Interviewer: Which surface does this antibody Fv cover on its target, an L-cysteine desulfidase sequence from Mucilaginibacter, possibly a single domain?

Target: MTLEDFVNVIDDVDEDMIIFQKDNLSIGAEVALFDGEDNVNGVLIKNGVRYVYLLEVFIAKEFINDYVNSLAVKPGSAEIALRLFQYAINDA

Starting Fv: VH: QVQLQESGPGLVAPSQSLSITCTVSGFSLSLHHVNWVRQPPGKGLEWLGMIWASGKTNYNSALKSRLSISKDNSKSQVFLKMNSLHTDDTARYYCARDNRLIFDYWGQGTTVTVSS VL: DIVLTQSPASLSASVGETVTITCRASGNIDESLAWYQQKQGKSPQLLVYYADELADGVPSRFSGSGSGTQYSLKINSLQPDDFGSYYCQHLSTRPTFGGGTKLEIK

Designer: It covers an acidic face running from the loop around Asn41, across the strand carrying Tyr53 and Glu56, to Tyr87 and Asp91 near the C-terminus. Binder residues are marked HC for heavy chain or LC for light chain, and unmarked residues are the target's. Numbering is sequential along each chain. Every structure and effect on binding here comes from computation, not measurement.

Interviewer: LC Leu91 makes a backbone hydrogen bond with Gly42. Any binding benefit from alanine in its place?

Designer: None. It's a large predicted liability, and the variant has no reliable bound arrangement. Alanine could make the same bond, so I infer that the leucine side chain helps shape the loop.

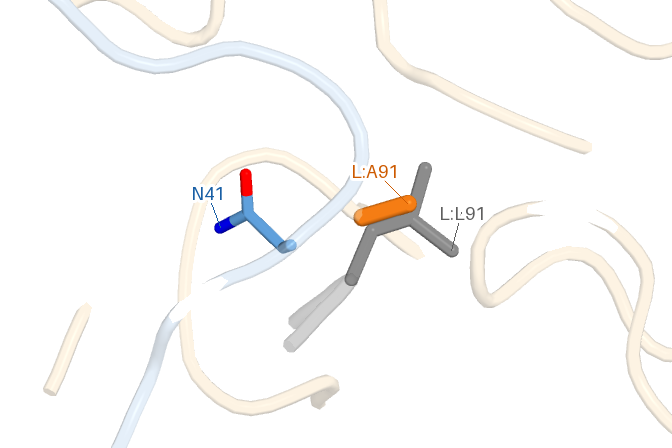
Alanine in place of LC Leu91 near Asn41, with the old side chain gray, the new one orange and the target blue. Dashes in these pictures mark polar contacts in a single prediction; some don't hold up in repeat predictions, and the text doesn't count them.

Interviewer: LC Ser92 hydrogen-bonds to Asn39. Would isoleucine in its place be a step backward?

Designer: Yes, predicted binding worsens. Isoleucine rests against Val43 and Ile45, but the Asn39 bond goes, the binder shifts, and HC Leu31 leaves Glu62 and Tyr87. The new hydrophobic contact apparently cannot repay those losses.

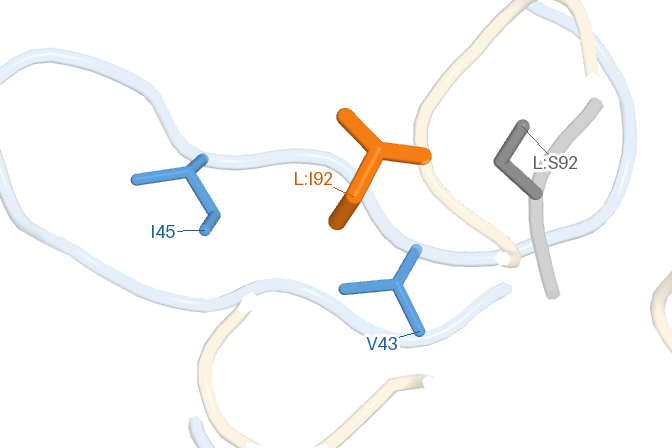
Isoleucine in place of LC Ser92 near Val43 and Ile45, with the old binder overlaid on the new pose.

Interviewer: HC His32 touches Tyr87 and Asp91, hydrogen-bonding to the latter. Does lysine in its place lose or gain affinity?

Designer: It gains predicted affinity, so this becomes the parent sequence, the one further replacements build on. Lysine keeps only the Tyr87 contact, and HC Arg97 loses its salt bridge to Asp91, so the contacts don't explain the gain. Positive charge may simply suit this acidic surface.

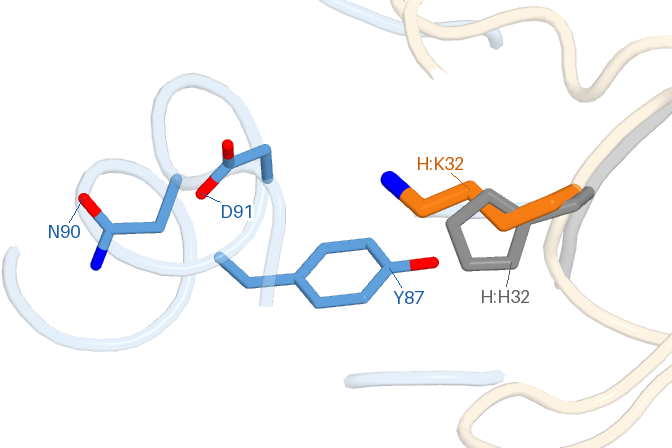
Lysine in place of HC His32, beside Tyr87, Asn90 and Asp91.

Interviewer: Take glycine in place of HC Ser54, tryptophan in place of LC Tyr50 and glutamine in place of LC His90. The serine touches Phe58, the tyrosine meets Val43 and Val52, and the histidine hydrogen-bonds to Asn41. Any benefit?

Designer: None, modelled binding is far worse. The binder moves, and glycine's backbone bonds to Glu56, but tryptophan only grazes Arg50 and glutamine finds no lasting partner. Losing the valine packing and the Asn41 bond may matter, though no single replacement can be blamed.

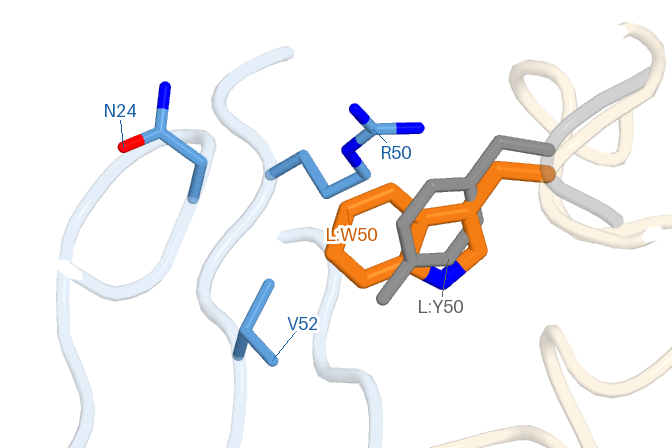
Tryptophan in place of LC Tyr50 near Asn24, Arg50 and Val52, with the old binder overlaid on the new pose.

Interviewer: HC Leu31 lies against Tyr87 and bonds to it through its own backbone. Would phenylalanine in its place set the binder back?

Designer: No, the prediction is more like standing still, and leucine stays. Phenylalanine keeps both interactions and also reaches Glu62 and Phe63, so touching more surface need not help.

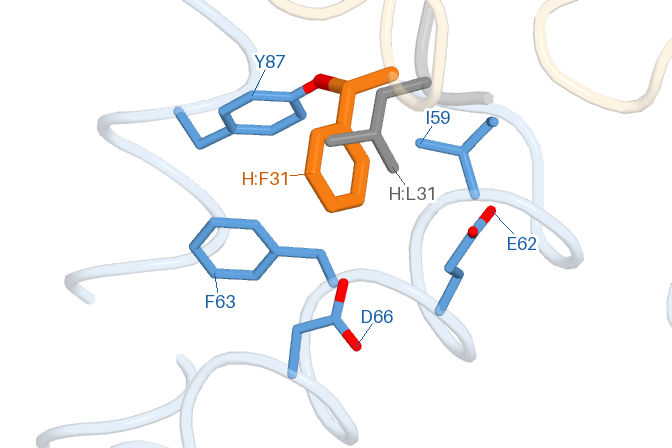
Phenylalanine in place of HC Leu31, with Glu62, Phe63 and Tyr87 among its neighbors.

Interviewer: Consider glutamine in place of HC Ser30, phenylalanine in place of HC Leu101 and asparagine in place of LC Ser32. HC Ser30 skims Ile59 and Glu62, HC Leu101 touches Tyr53, and LC Ser32 meets Asn41 and bonds to Val43's backbone. Is affinity lost or gained?

Designer: Gained, by prediction, and all three enter the parent sequence. The pose shifts, with glutamine still peripheral. Phenylalanine covers Gly42 and Tyr53, while asparagine bonds to the backbones of both Gly42 and Val43. A closer fit around that target loop is plausible, but the credit belongs to the set.

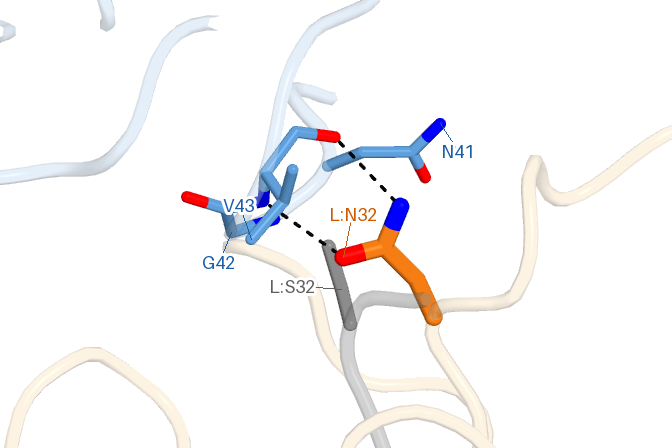
Asparagine in place of LC Ser32, beside Asn41, Gly42 and Val43.

Interviewer: HC Asn99 now has no consistent target contact. Any benefit from histidine in its place?

Designer: None. It's a large computed liability. Histidine reaches Asp91, but HC His33 loses its hydrogen bond to Tyr53, and HC Ser54 loses its bonds to Glu56. The ring may nudge the heavy chain away from better interactions.

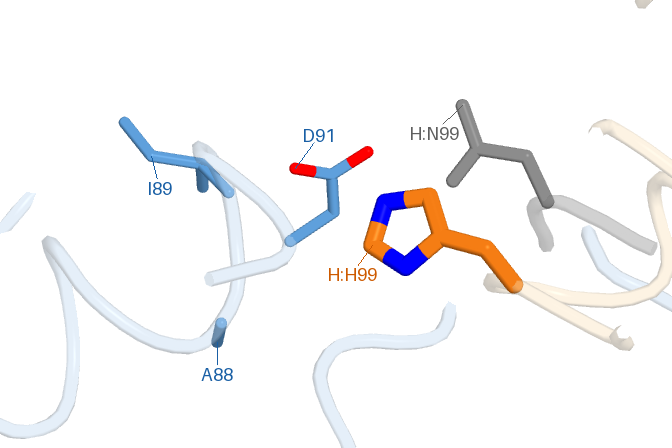
Histidine in place of HC Asn99, near Ala88, Ile89 and Asp91.

Interviewer: HC Phe103 also lacks a regular partner on the target. Would tryptophan in its place be a step backward?

Designer: No, a predicted step forward, and it joins the parent sequence. Tryptophan stays off the target too, yet HC Phe101 gains Val40, HC Arg100 gains Leu54, and HC Asn58 bonds to Asp38's backbone. I suspect the larger ring acts indirectly, bracing the binding loops.

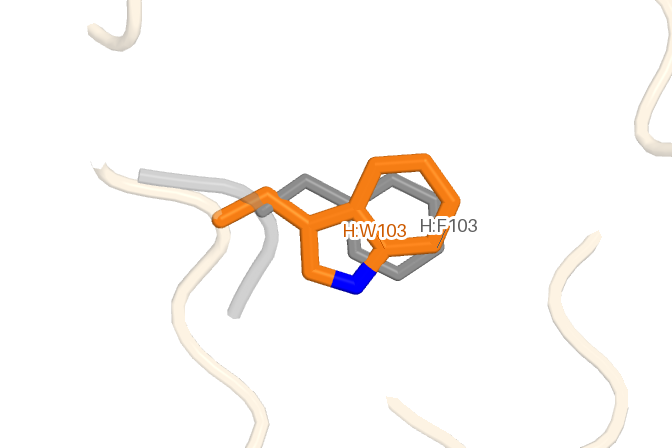
Tryptophan in place of HC Phe103, with no target residue close enough to draw.

Interviewer: HC Phe101 now touches Val40, Asn41, Gly42 and Tyr53. Does glutamine in its place lose or gain affinity relative to the parent sequence?

Designer: It loses predicted affinity. Glutamine hydrogen-bonds to Asn41's backbone but gives up Val40 and Tyr53. One polar bond seems a poor exchange for a ring spanning those largely nonpolar side chains.

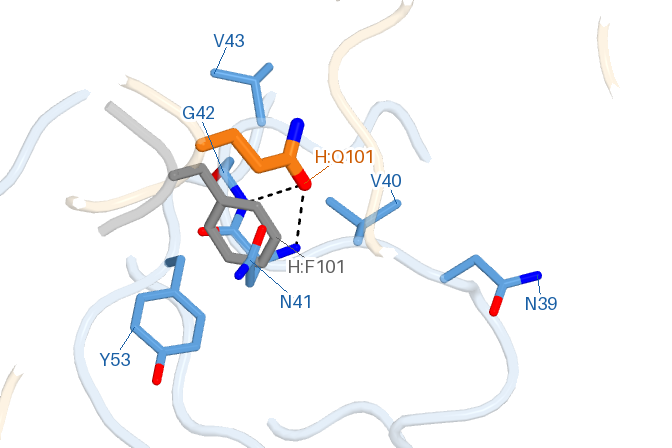
Glutamine in place of HC Phe101, near Tyr53 and the stretch from Asn39 to Val43.

Interviewer: Any benefit from methionine in place of HC Phe101, against those same four residues?

Designer: None, it's a predicted liability. Methionine holds Val40, Asn41 and Gly42 but misses Tyr53, and the light chain loses a hydrogen bond to Asn39 and a salt bridge to Asp38. Hydrophobic character alone appears insufficient.

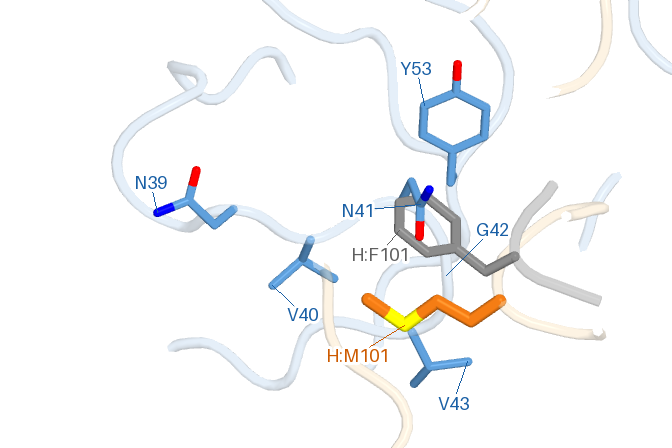
Methionine in place of HC Phe101, with neighbors including Val40, Asn41, Gly42 and Tyr53.

Interviewer: LC Thr93 hydrogen-bonds to the backbones of Asp38 and Val40. Would serine in its place cost any ground?

Designer: No, modelled binding is about level, and threonine stays. Serine drops the Asp38 bond but keeps both side-chain and backbone bonds to Val40. The shared hydroxyl probably does the useful side-chain work, with the methyl group dispensable.

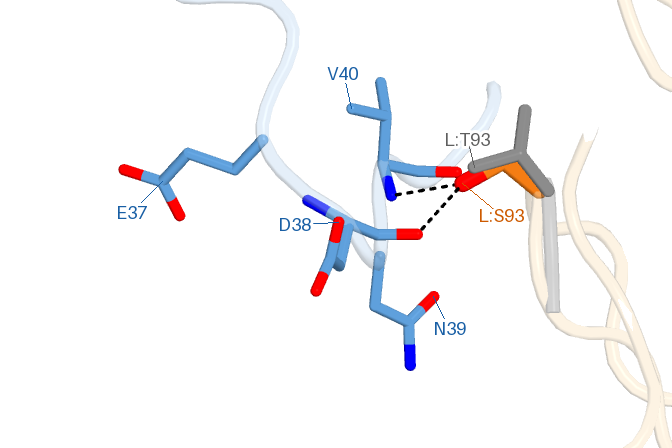
Serine in place of LC Thr93, beside Glu37, Asp38, Asn39 and Val40.

Interviewer: Take asparagine in place of HC Phe27, arginine in place of HC Asn58 and tyrosine in place of LC Asn32. In order, the old residues touch Asp91, bond to Asp38's backbone, and bond to the backbones of Gly42 and Val43. Does affinity rise or fall?

Designer: It falls steeply in the prediction. The new asparagine bonds to Asp91, arginine to the backbones of Gly36 and Glu37, and tyrosine to Arg50. However, the bonds from LC Asn32 disappear, as do those from HC Ser28 to Asp91 and HC Lys32 to Asn90. Those backbone attachments may be worth more, though the three effects can't be separated.

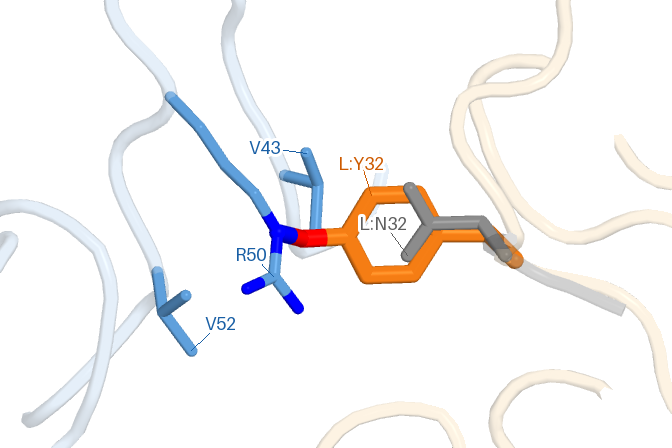
Tyrosine in place of LC Asn32 near Val43, Arg50 and Val52, with the old binder overlaid on the new pose.

Interviewer: HC Arg97 has a salt bridge to Asp91 in the current parent sequence. Any benefit from serine in its place?

Designer: None, binding is expected to weaken. Serine makes no stable target contact, and HC Phe27 and HC Ser28 lose their hold on Asp91 and Ala92. The long, positive side chain likely helps secure the target's acidic tail.

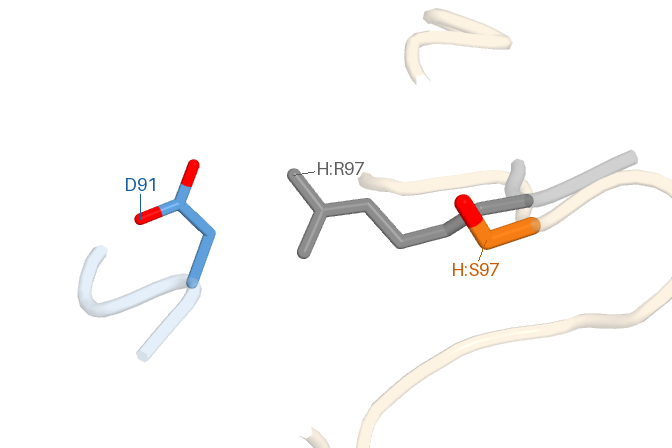
Serine in place of HC Arg97, near Asp91.

Interviewer: Consider serine in place of HC Gly26, threonine in place of HC Ser54 and isoleucine in place of LC Tyr50. HC Gly26 brushes Asp91, HC Ser54 bonds twice to Glu56 and touches Phe58, and LC Tyr50 covers Gly42 and Val43. A step backward?

Designer: Yes, a large one in predicted binding. The new serine still only brushes Asp91, threonine meets Phe58 and Ile59 without bonding to Glu56, and isoleucine keeps only Val43. The lost bonds and the missing ring are both plausible causes, and neither is isolated.

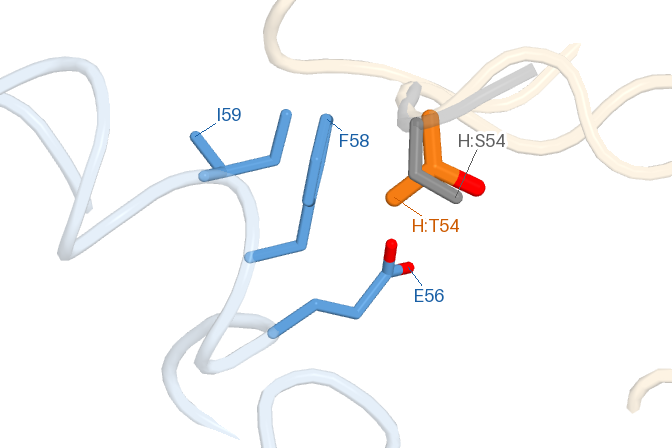
Threonine in place of HC Ser54, beside Glu56, Phe58 and Ile59.

Interviewer: HC Leu31 still rests on Tyr87. Does tryptophan in its place lose or gain affinity?

Designer: It loses a great deal of predicted affinity. Tryptophan adds contact with Ile59 and a hydrogen bond to Tyr87, but HC Phe27 and HC Ser28 come off the target's tail. Since phenylalanine is tolerated in an earlier parent sequence, the trouble may be the double ring's extra bulk.

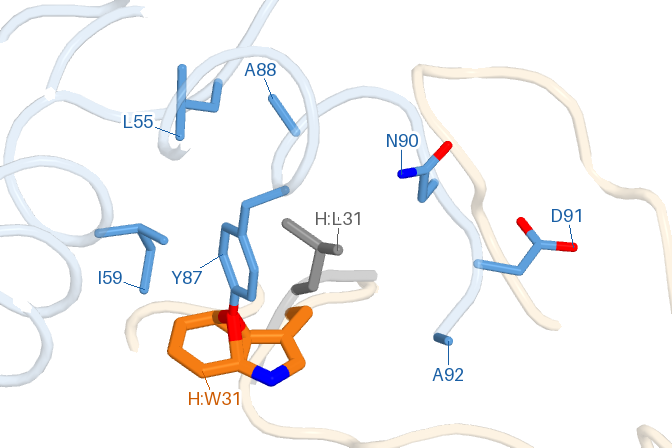
Tryptophan in place of HC Leu31, with neighbors including Ile59, Tyr87, Asp91 and Ala92.

Interviewer: HC Phe101 bridges Tyr53 and the loop from Val40 to Gly42. Any benefit from leucine, the starting residue, in its place?

Designer: None. It's a large predicted liability. Leucine now touches only Asn41 and Gly42. This reversal isolates phenylalanine's value in the present parent sequence. Glutamine, methionine and leucine all miss Tyr53 here, suggesting that the broad ring is what spans the site.

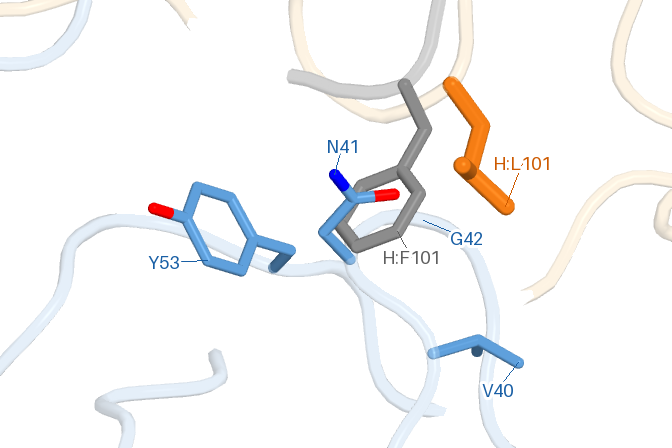
Leucine in place of HC Phe101, beside Val40, Asn41, Gly42 and Tyr53.

Interviewer: HC Arg100 lies against Leu25, Tyr53 and Leu54 and hydrogen-bonds to Ala88's backbone. Would leucine in its place be a step backward?

Designer: Yes, computed binding worsens. Leucine retains only Tyr53, and the tail contacts of HC Phe27 and HC Ser28 go again. Arginine probably fits because it offers both a long stem for packing and a tip that donates hydrogen bonds.

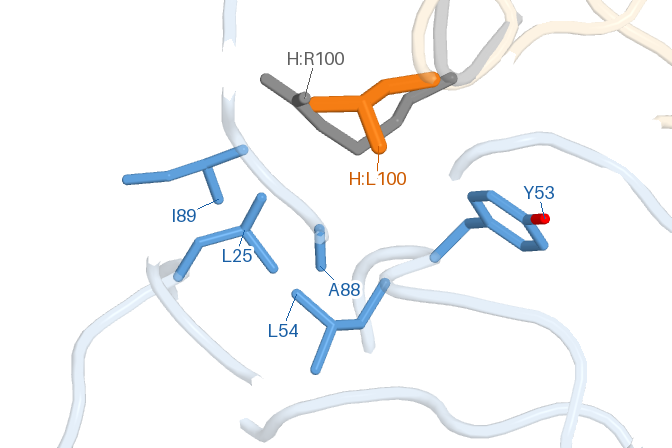
Leucine in place of HC Arg100, near Leu25, Tyr53, Leu54, Ala88 and Ile89.

Interviewer: Which design comes out best overall?

Designer: The one with glutamine in place of HC Ser30, lysine in place of HC His32, phenylalanine in place of HC Leu101, tryptophan in place of HC Phe103 and asparagine in place of LC Ser32. Its predicted binding is far better than the starting design's, and its interface is confidently modelled.

Final Fv: VH: QVQLQESGPGLVAPSQSLSITCTVSGFSLQLKHVNWVRQPPGKGLEWLGMIWASGKTNYNSALKSRLSISKDNSKSQVFLKMNSLHTDDTARYYCARDNRFIWDYWGQGTTVTVSS VL: DIVLTQSPASLSASVGETVTITCRASGNIDENLAWYQQKQGKSPQLLVYYADELADGVPSRFSGSGSGTQYSLKINSLQPDDFGSYYCQHLSTRPTFGGGTKLEIK

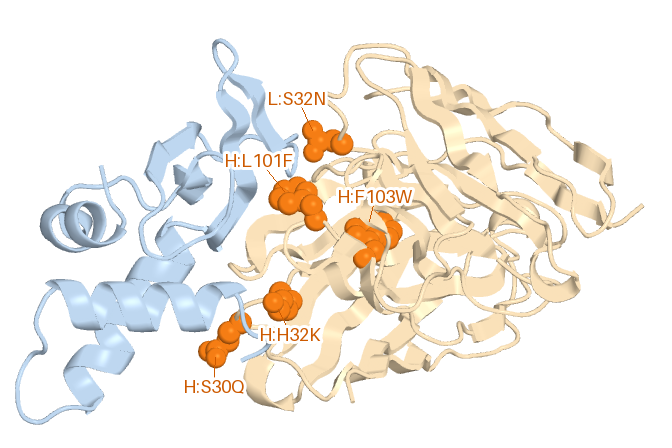
The whole final complex, with the target pale blue, the binder pale orange and the side chains that differ from the start as orange spheres.

Interviewer: What does this target want from a binder?

Designer: At the center, the predictions favor an aromatic ring, HC Phe101, between Tyr53 and the Val40 loop, with HC Arg100 stretching to Ala88. At the acidic tail they favor positive side chains, HC Arg97 pairing with Asp91 and HC Lys32 bonding to Asn90's backbone. Away from the target, they prefer the larger ring of HC Trp103.

From Asp38 to Val43, they favor compact hydrogen-bonding residues: LC Ser92, threonine or serine at LC position 93, and probably LC Asn32, with LC Leu91 kept as likely loop support. HC Ser54 at Glu56 and LC Tyr50 over Gly42 and Val43 also look worth keeping, although their evidence, like that for LC Asn32, comes only from combined replacements.

They disfavor tryptophan at HC position 31, histidine at HC position 99, isoleucine at LC position 92, and giving up the central ring or either of those arginines. Above all, they warn against gaining a local contact at the cost of established ones elsewhere.